Biochemist: The target is a surface protein from Klebsiella, or possibly one domain of it, and the binder is a 93-residue minibinder.

Target sequence: MVGIPENLFSGNPLVTAYGQTFRGCKNLRSVPAGLFVASINATTFTNVFAECVALEEVGAGLLNTVPATTVGYLFDGCPQLKTNVSTIFNLSSYSTIVTTTATFRGCSALTGKGLVFMGKVSNVTAHYYAFYNCTSLDDFADLPGNWITNKL

Starting binder sequence: MLSFREVFKKVLSEFGHTEIDEDPYQIGFDNLKRDVKDGIVKEEDDEQVVIDTVFEIFVSMGITVNPEEFAEVVKEVLKGQDLKEFMKSVASQ

A model of the two together, with the target as the first chain:
């Protein structure tokens, strides 16, 4: 699957969980911004794009219309993802998100500022490895160890 | 020695719940199992990794808990376990 139709889930507004839906889609190169726009009841996004090894671009504000709570492993193992993290998460706050465990683990091409993302998810308590190996972030050297490694 | 499922059930019962929602449980357990099998989890991090894993499953089940109280309950359940051996066993469960 190289691309996802933007309206793929437009008929499914009652869905509450998308866990692992696109996990390991090796040929997926982009995610459209409006993929989840109708999913106003979706709370869990654990592993949704994990191991999308060819994924390069994610549309702006992917989770802006959903009450997301878990984004653990959301982009775990996406080494080609080069979208600015502030484009993916472009609101000033995502207050319902409480987990970011390994969210961007191994996203070595991810750009932007990790500290800006951290300010947007101020209610997160589970953030083990969230930015592990995100060496292309502008502020990677300034990130707290408990977001890069498993220390709290 | 308890399995991960038995640890999870003990924590779940401490918060007044008895039923496991299998979908979020399996997602969280598979993430832990994979990370242990792949050698990603450092021994000094075993406790926190279990706490975070169980917490994400709870949240995915729609259970709201105080994070500090939650962490202490998980630590108490794990007290009776050889944590190094417990984590090694996760890979084969």
């Amino acid at each position: 699957m190289v691309g996802i139709p933007e309206n793929l889930f437009s008929g499914n507004p009652l869905v509450t969980a998308y866990g692992q839906t696109f996990r390991g889609c090796k040929n997926l190169r982009s995610v459209p911004a409006g993929l989840f726009v109708a999913s106003i009841n979706a709370t869990t996004f654990t592993n949704v794009f994990a191991e999308c090894v060819a994924l390069e671009e994610v549309g702006a504000g992917l989770l802006n219309t959903v009450p997301a709570t878990t984004v653990g492993y959301l982009f775990d193992g996406c080494p080609q993802l080069k979208t600015n993290v502030s484009t993916i998460f472009n609101l000033s706050s995502y207050s319902t998100i409480v987990t970011t465990t390994a969210t961007f683990r191994g996203c070595s091409a991810l750009t932007g500022k990790g500290l800006v993302f951290m300010g947007k998810v101020s209610n997160v308590t589970a953030h083990y490895y969230a930015f592990y190996n995100c060496t292309s972030l502008d502020d990677f050297a300034d990130l707290p160890g408990n977001w890069i490694t498993n220390k709290l | 020695m308890l399995s991960f499922r038995e640890v999870f059930k003990k924590v779940l019962s401490e918060f007044g719940h008895t039923e496991i929602d299998e979908d979020p449980y399996q997602i969280g357990f598979d993430n832990l199992k994979r990370d242990v099998k792949d050698g990603i989890v450092k021994e000094e991090d075993d406790e926190q990794v279990v706490i975070d894993t169980v917490f994400e499953i709870f949240v995915s089940m729609g259970i709201t808990v105080n994070p500090e109280e939650f962490a202490e309950v998980v630590k108490e359940v794990l007290k009776g376990q050889d944590l190094k051996e417990f984590m090694k066993s996760v890979a084969s469960q």

Where is the site?

Structural biologist: It lies on target loops, with a threonine-rich patch around Thr46, Thr70 and Thr99 and an aromatic stretch that includes Tyr73, Tyr128 and Tyr129. The binder faces it mainly with helices 2 and 3 and the loop between them. All structures and binding effects here are computed, not measured, and may be mistaken.

Biochemist: Each round of swaps is made on the best design so far and compared with it, and only improvements are kept. What does Asn31Asp/Phe55Leu/Ser60Gln do?

Structural biologist: The modelled interaction gets weaker. Asp31 keeps the contacts with target Asn47 and Tyr73, but the smaller Leu55 loses target Val98. Gln60 hydrogen-bonds to target Thr46 while binder Glu56 shifts its bond from there to Thr70, so the new bond may be just a trade.

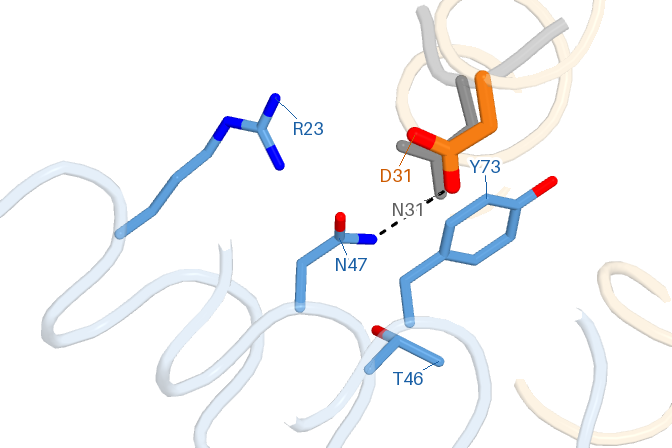
Asn31Asp near target Arg23, Asn47 and Tyr73, with the old side chain gray, the new one orange and target residues blue. These views use one predicted model apiece and draw its polar contacts as dashes; the text follows the consensus of the predictions, so the two can differ.

Biochemist: And Arg34Glu/Asp35Phe/Lys42Glu?

Structural biologist: That is a much poorer predicted binder. Arg34 no longer sits beside the like charge of target Arg23, but neither glutamate finds a lasting partner. Phe35 rests against target Tyr73 and Tyr129, giving up Asp35's hydrogen bond to Tyr73 and salt bridge to Arg105, probably a costly exchange.

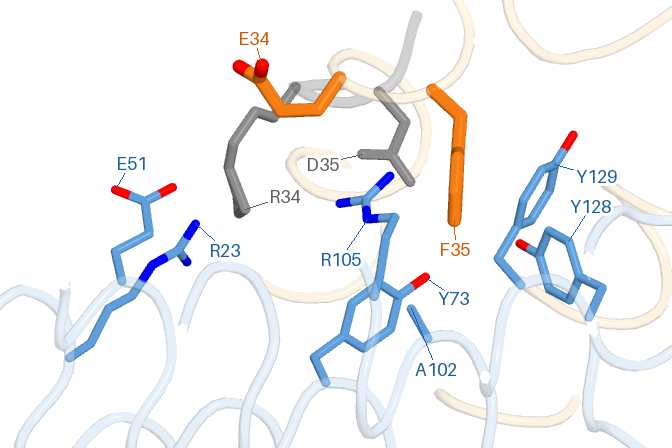
Asp35Phe and Arg34Glu with target Arg23, Tyr73, Arg105 and Tyr129.

Biochemist: What about Lys42Arg/Val49Ala/Phe55Pro?

Structural biologist: It is predicted to be very harmful. Ala49 no longer reaches target Tyr128, and Arg42 approaches the positive target Lys151. Pro55 gives up the ring that covered target Val98 and Thr99, and proline may also distort helix 3.

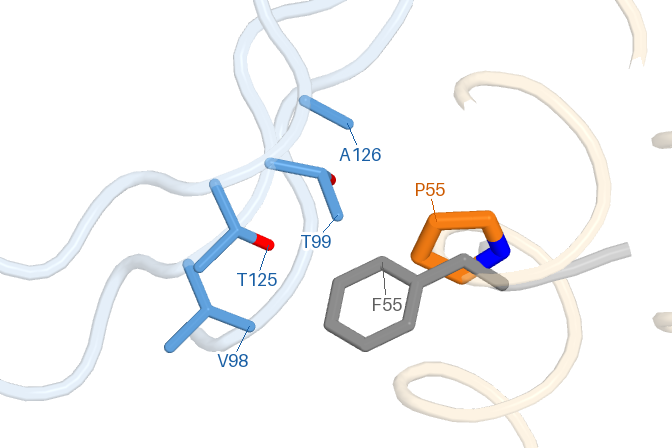
Phe55Pro with target Val98, Thr99 and Ala126.

Biochemist: How does Arg34Asn/Val49Ala/Ser60Asn fare?

Structural biologist: It is expected to be a weaker binder. Asn34 removes a positive charge near target Arg23, and Asn60 hydrogen-bonds to target Thr46 and Thr70. Ala49, however, only grazes target Tyr128, and that lost nonpolar contact may outweigh the additions.

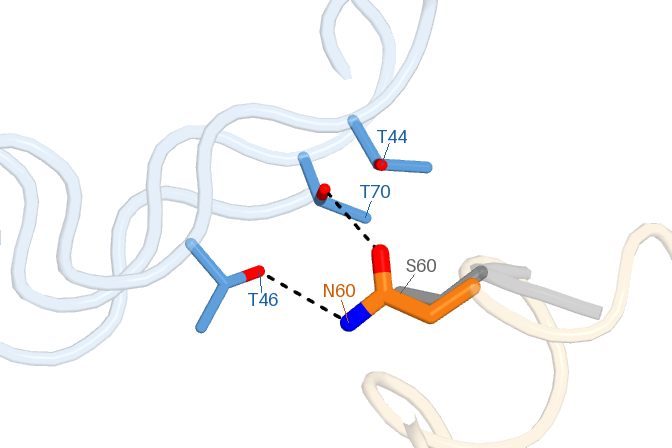
Ser60Asn with target Thr44, Thr46 and Thr70.

Biochemist: Take Gln48Pro/Glu56Val/Phe70Leu.

Structural biologist: The modelled interaction gets far weaker. Val56 cannot make Glu56's hydrogen bond to target Thr46 and also loses Thr70, while binder Asp35 loses its bond to target Tyr73. Pro48 meets target Tyr128 but may strain helix 3. Binder position 70 stays off the interface with either residue.

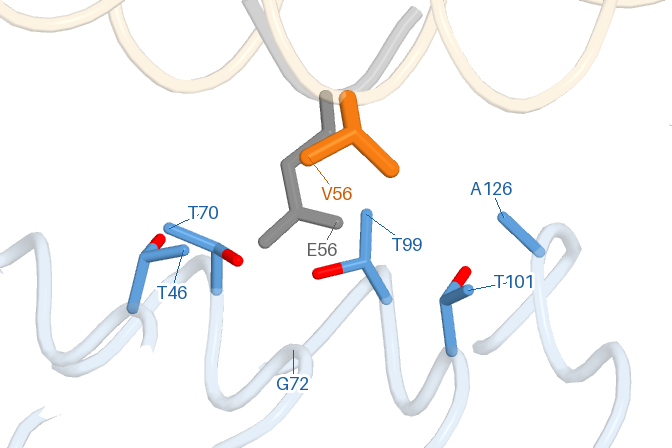
Glu56Val with target Thr46, Thr70 and Thr99.

Biochemist: What comes of Asp45Asn/Gln48Pro/Glu56Pro?

Structural biologist: The set is predicted to be strongly deleterious. Asn45 bonds to the backbone of target Asn150, and Pro48 touches target Tyr128 and Leu152. But Pro56 lacks the bond to target Thr46, and two prolines, which cannot donate backbone hydrogen bonds, probably unsettle helix 3.

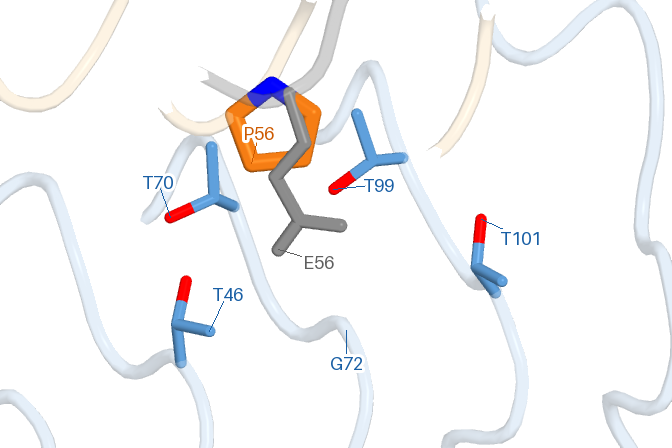
Glu56Pro with target Thr46, Thr70 and Thr99.

Biochemist: And Ile40Met/Asp52Asn/Phe55His?

Structural biologist: A poorer predicted binder results. Met40 preserves the contacts with target Tyr129, and Asn52 moves from target Ala126 to Tyr128. The more polar His55 loses target Val98 and only brushes Thr99, while Glu56 loses its bond to target Thr46. Either loss could matter.

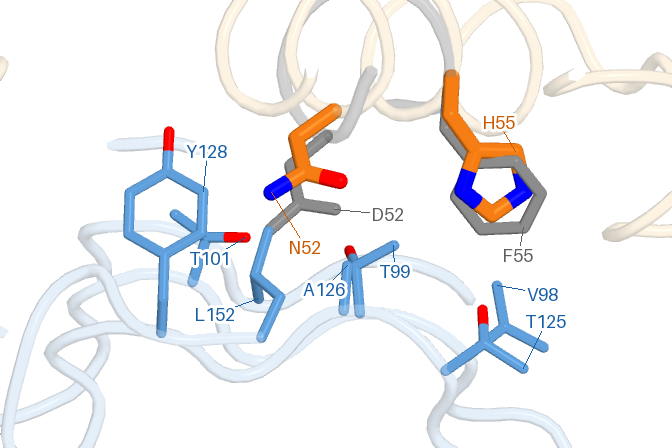
Asp52Asn and Phe55His with target Val98, Thr99, Ala126 and Tyr128.

Biochemist: What happens with Ile27Glu/Arg34Lys/Ile40Leu?

Structural biologist: This is expected to be a much weaker binder, although Lys34 forms a salt bridge with target Glu51. Glu27 puts a charge where isoleucine lay against target Gln20 and Thr46, and loses Gln20. Leu40 keeps the backbone bond to target Tyr129 but not the packing. Reduced nonpolar contact is a plausible cause.

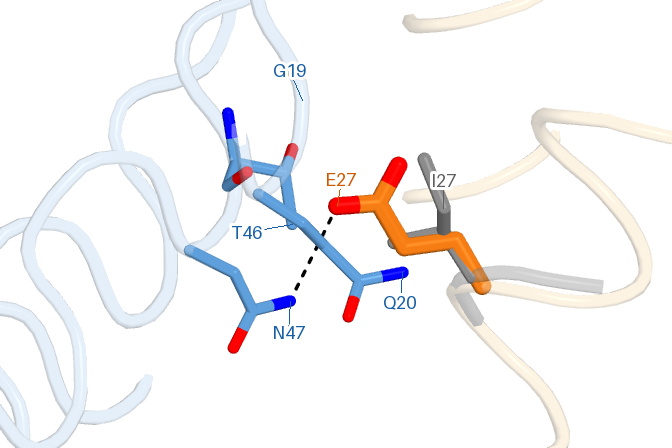
Ile27Glu with target Gln20, Thr46 and Asn47.

Biochemist: How about Ile27Asn/Asn31Tyr/Glu56Thr?

Structural biologist: These swaps are predicted to be very harmful. The binder cannot be placed reliably, so the new contacts are unknown. The replaced residues contacted target Gln20, Thr46, Asn47 and Tyr73, among others, and disturbing them all together may be too much.

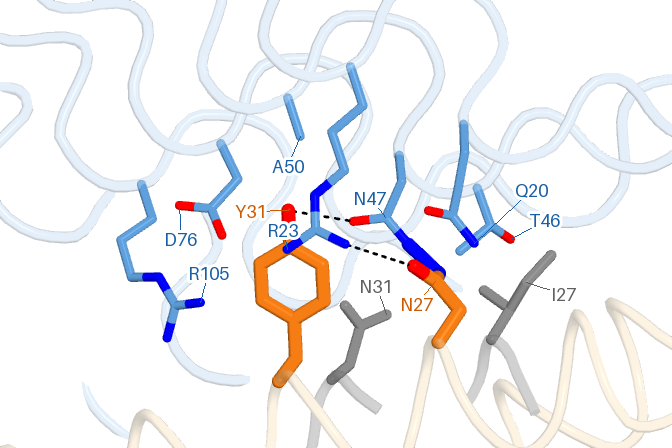
Asn31Tyr and Ile27Asn with target Gln20, Thr46 and Asn47.

Biochemist: What does Ile40Val/Asp45Gln/Val59Tyr do?

Structural biologist: The modelled interaction gets stronger, and this becomes the best design so far. Val40 keeps the contacts with target Tyr129. Gln45, longer than aspartate and uncharged, bonds to the backbone of target Asn150 and reaches Lys151. Tyr59 retains target Val98 but leaves Thr70, which now hydrogen-bonds to binder Ser60. All three swaps carry forward, and none can be credited alone.

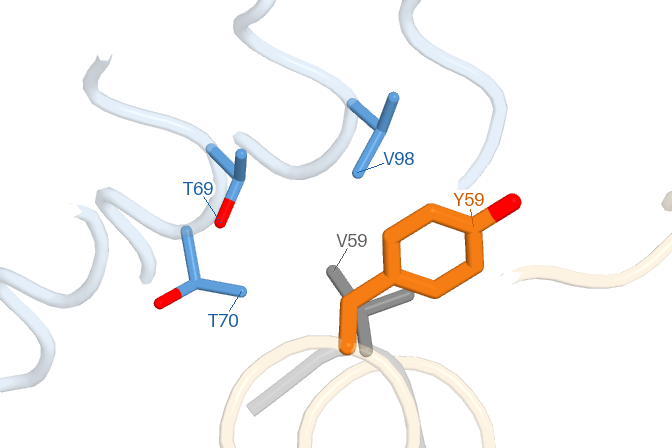
Val59Tyr with target Thr69, Thr70 and Val98.

Biochemist: From that design, what about Glu56Asp?

Structural biologist: It is predicted to be deleterious. In this background Glu56 hydrogen-bonds to target Thr46, Thr99 and the backbone of Gly72. Aspartate keeps only the Thr99 bond. It has the same charge but is one carbon shorter, which suggests that reach matters here.

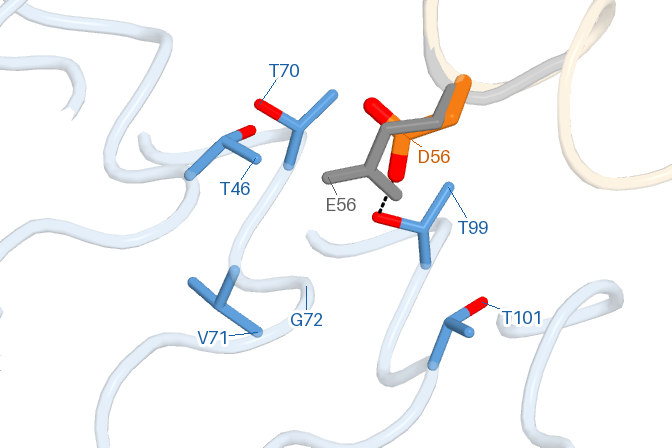
Glu56Asp with target Thr46, Gly72 and Thr99.

Biochemist: And Arg34Glu/Glu56Thr/Ser60Leu?

Structural biologist: That variant is a far poorer predicted binder, and its position on the target is uncertain. There are no reliable contacts to explain it, though threonine is probably too short for Glu56's network, and leucine lacks the hydroxyl that Ser60 offers target Thr70.

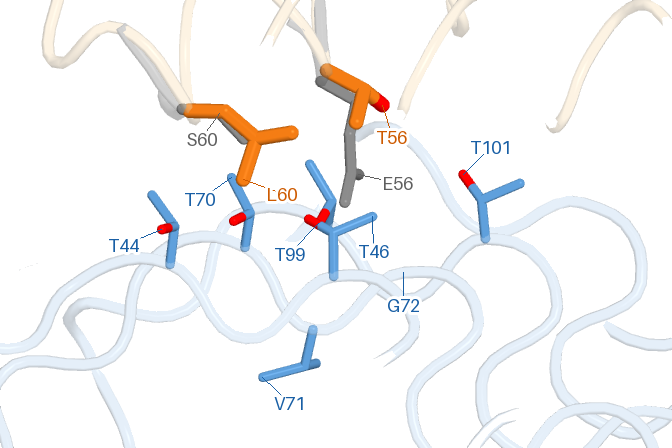
Glu56Thr and Ser60Leu, laid onto the earlier design's pose, with target Thr44, Thr46, Thr70 and Thr99.

Biochemist: How does Val40Ile/Val49Thr/Glu56Asp compare?

Structural biologist: The modelled interaction gets much weaker. Ile40 makes the same contacts as valine, Asp56 again misses target Thr46 and Gly72, and the polar Thr49 loses target Tyr128. The drop exceeds that for Glu56Asp alone, so the other swaps seem to add a cost, perhaps through Tyr128.

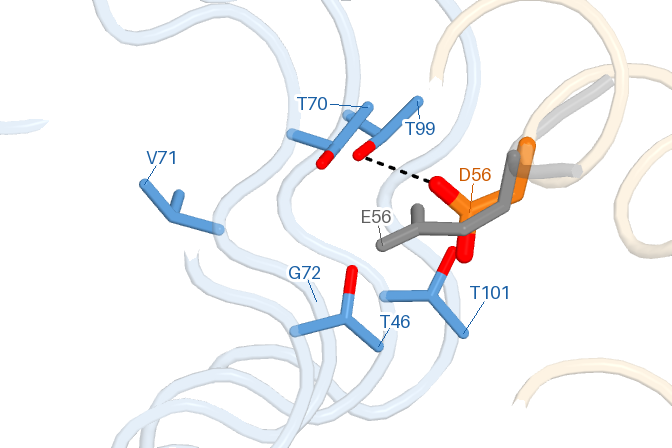
Glu56Asp with target Thr46, Thr70, Gly72 and Thr99.

Biochemist: What about Gln45Phe?

Structural biologist: It is predicted to be neutral, so Gln45 stays. Phenylalanine loses the contacts with target Asn150 and Lys151 and finds no stable replacement. Those contacts apparently contribute little.

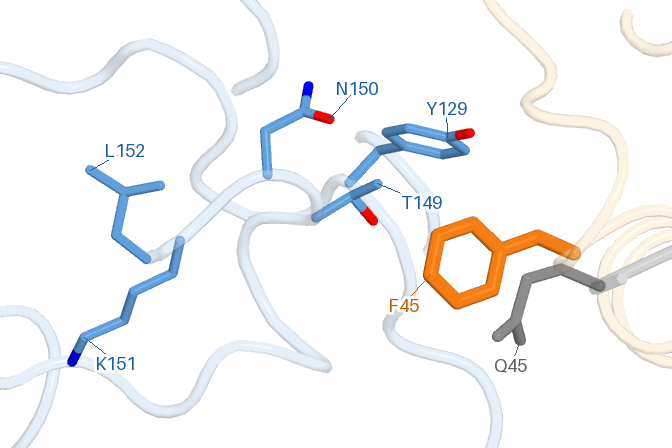
Gln45Phe with target Asn150, Lys151 and Leu152.

Biochemist: And Lys42Arg/Val49Asn/Tyr59His?

Structural biologist: Together they are predicted to be harmful. Arg42 stays at the fringe, and His59 still touches target Val98. Asn49 exchanges packing against target Tyr128 for a hydrogen bond to Asn150, possibly a poor substitute for covering an aromatic ring.

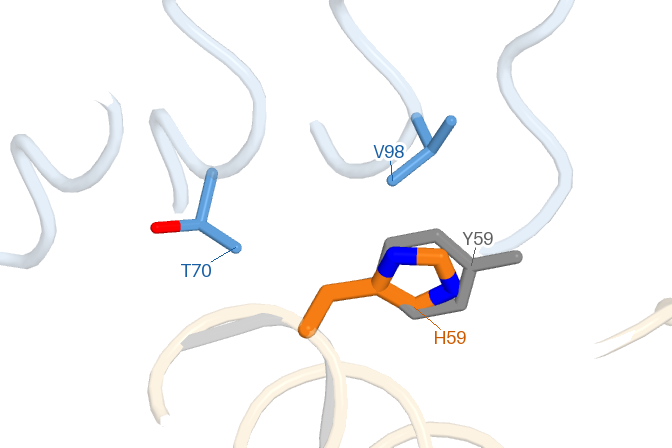
Tyr59His with target Thr70 and Val98.

Biochemist: What does Val40Phe do?

Structural biologist: It gives a better predicted binder and is kept in the new best design so far. Valine touched only target Tyr129. Phe40 preserves that packing and backbone bond, extends to target Arg105 and Tyr132, and adds a backbone bond to Asn150. An aromatic ring suits tyrosines and arginine's flat charged group, which likely explains the gain.

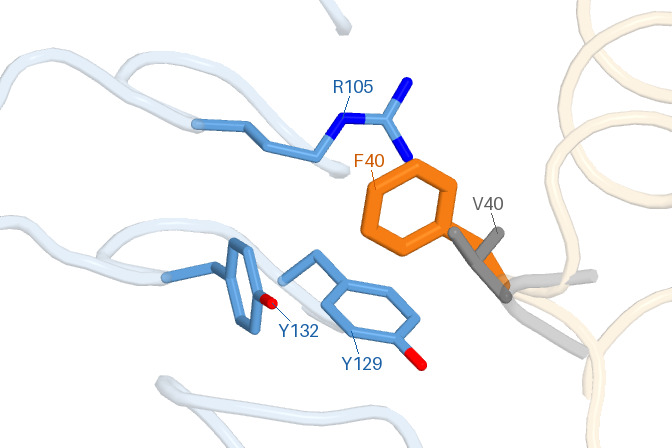
Val40Phe with target Arg105, Tyr129 and Tyr132.

Biochemist: With Phe40 in place, how does Ser60Tyr fare?

Structural biologist: The swap is predicted to be highly deleterious. Tyr60 bonds to the backbone of target Gly19 and lies against Thr44 and Thr46. However, serine's bond to target Thr70 disappears, and binder Ile27 loses target Thr46. The ring may crowd this patch.

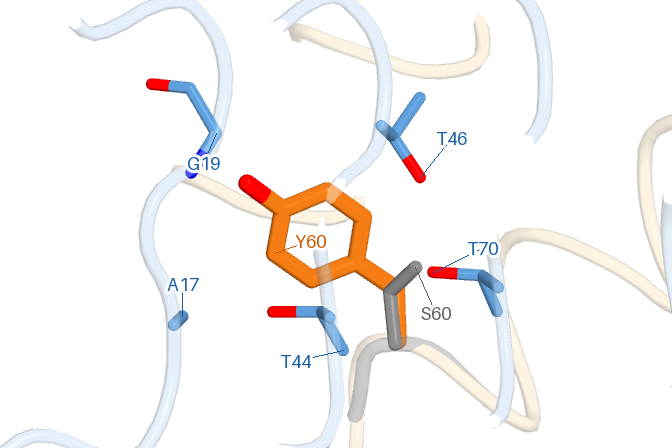
Ser60Tyr with target Gly19, Thr44, Thr46 and Thr70.

Biochemist: And Asn31Phe?

Structural biologist: It is expected to be a far weaker binder. Phe31 touches target Arg23, Asn47 and Tyr73 but cannot make asparagine's hydrogen bond to Asn47. Binder Asp35 also loses target Tyr73, and Ile27 loses target Thr46. Arg34 gains salt bridges to target Glu51 and Asp76 while nearing the positive Arg105, and these changes apparently cannot offset the disruption.

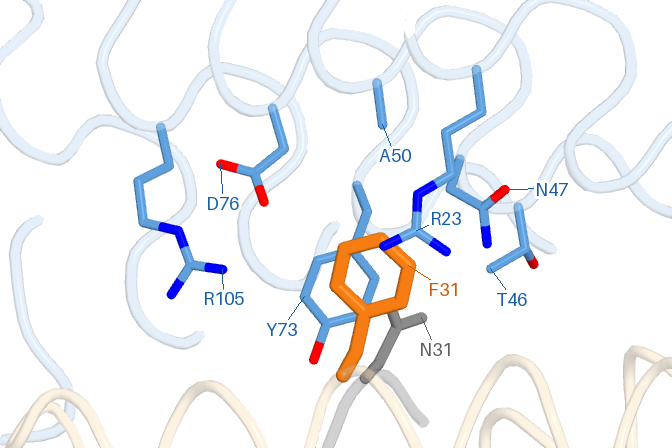
Asn31Phe with target Arg23, Asn47 and Tyr73.

Biochemist: Which design is best overall?

Structural biologist: It is the one with Ile40Phe/Asp45Gln/Val59Tyr relative to the start. It is a far better predicted binder, with a confidently modelled interface.

Final binder sequence: MLSFREVFKKVLSEFGHTEIDEDPYQIGFDNLKRDVKDGFVKEEQDEQVVIDTVFEIFYSMGITVNPEEFAEVVKEVLKGQDLKEFMKSVASQ

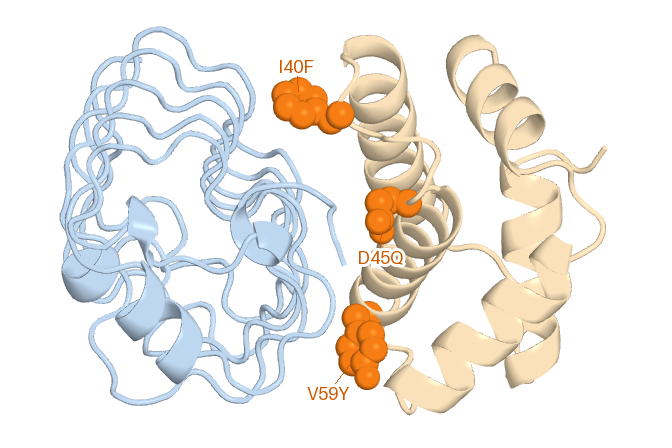
The final complex, with the target pale blue, the binder pale orange and side chains that differ from the start as orange spheres.

Biochemist: So what does this target want from a binder?

Structural biologist: Single swaps give the clearest guidance. The predictions favor phenylalanine at binder position 40, against target Arg105, Tyr129 and Tyr132, and a glutamate at 56 long enough to link target Thr46, Gly72 and Thr99. They favor small polar residues at 31 and 60, asparagine for target Asn47 and serine for target Thr70. Position 45 seems tolerant.

Combined swaps suggest, less firmly, keeping binder Asp35 for target Tyr73 and Arg105, and nonpolar side chains at 27, 49 and 55: isoleucine by target Gln20 and Thr46, valine by Tyr128, and phenylalanine over Val98 and Thr99. Binder Tyr59 also meets target Val98, though its own benefit is unproven.

The predictions argue against bulky rings at 31 or 60, a shorter side chain at 56, prolines in helix 3, and adding polar contacts at the expense of the established packing.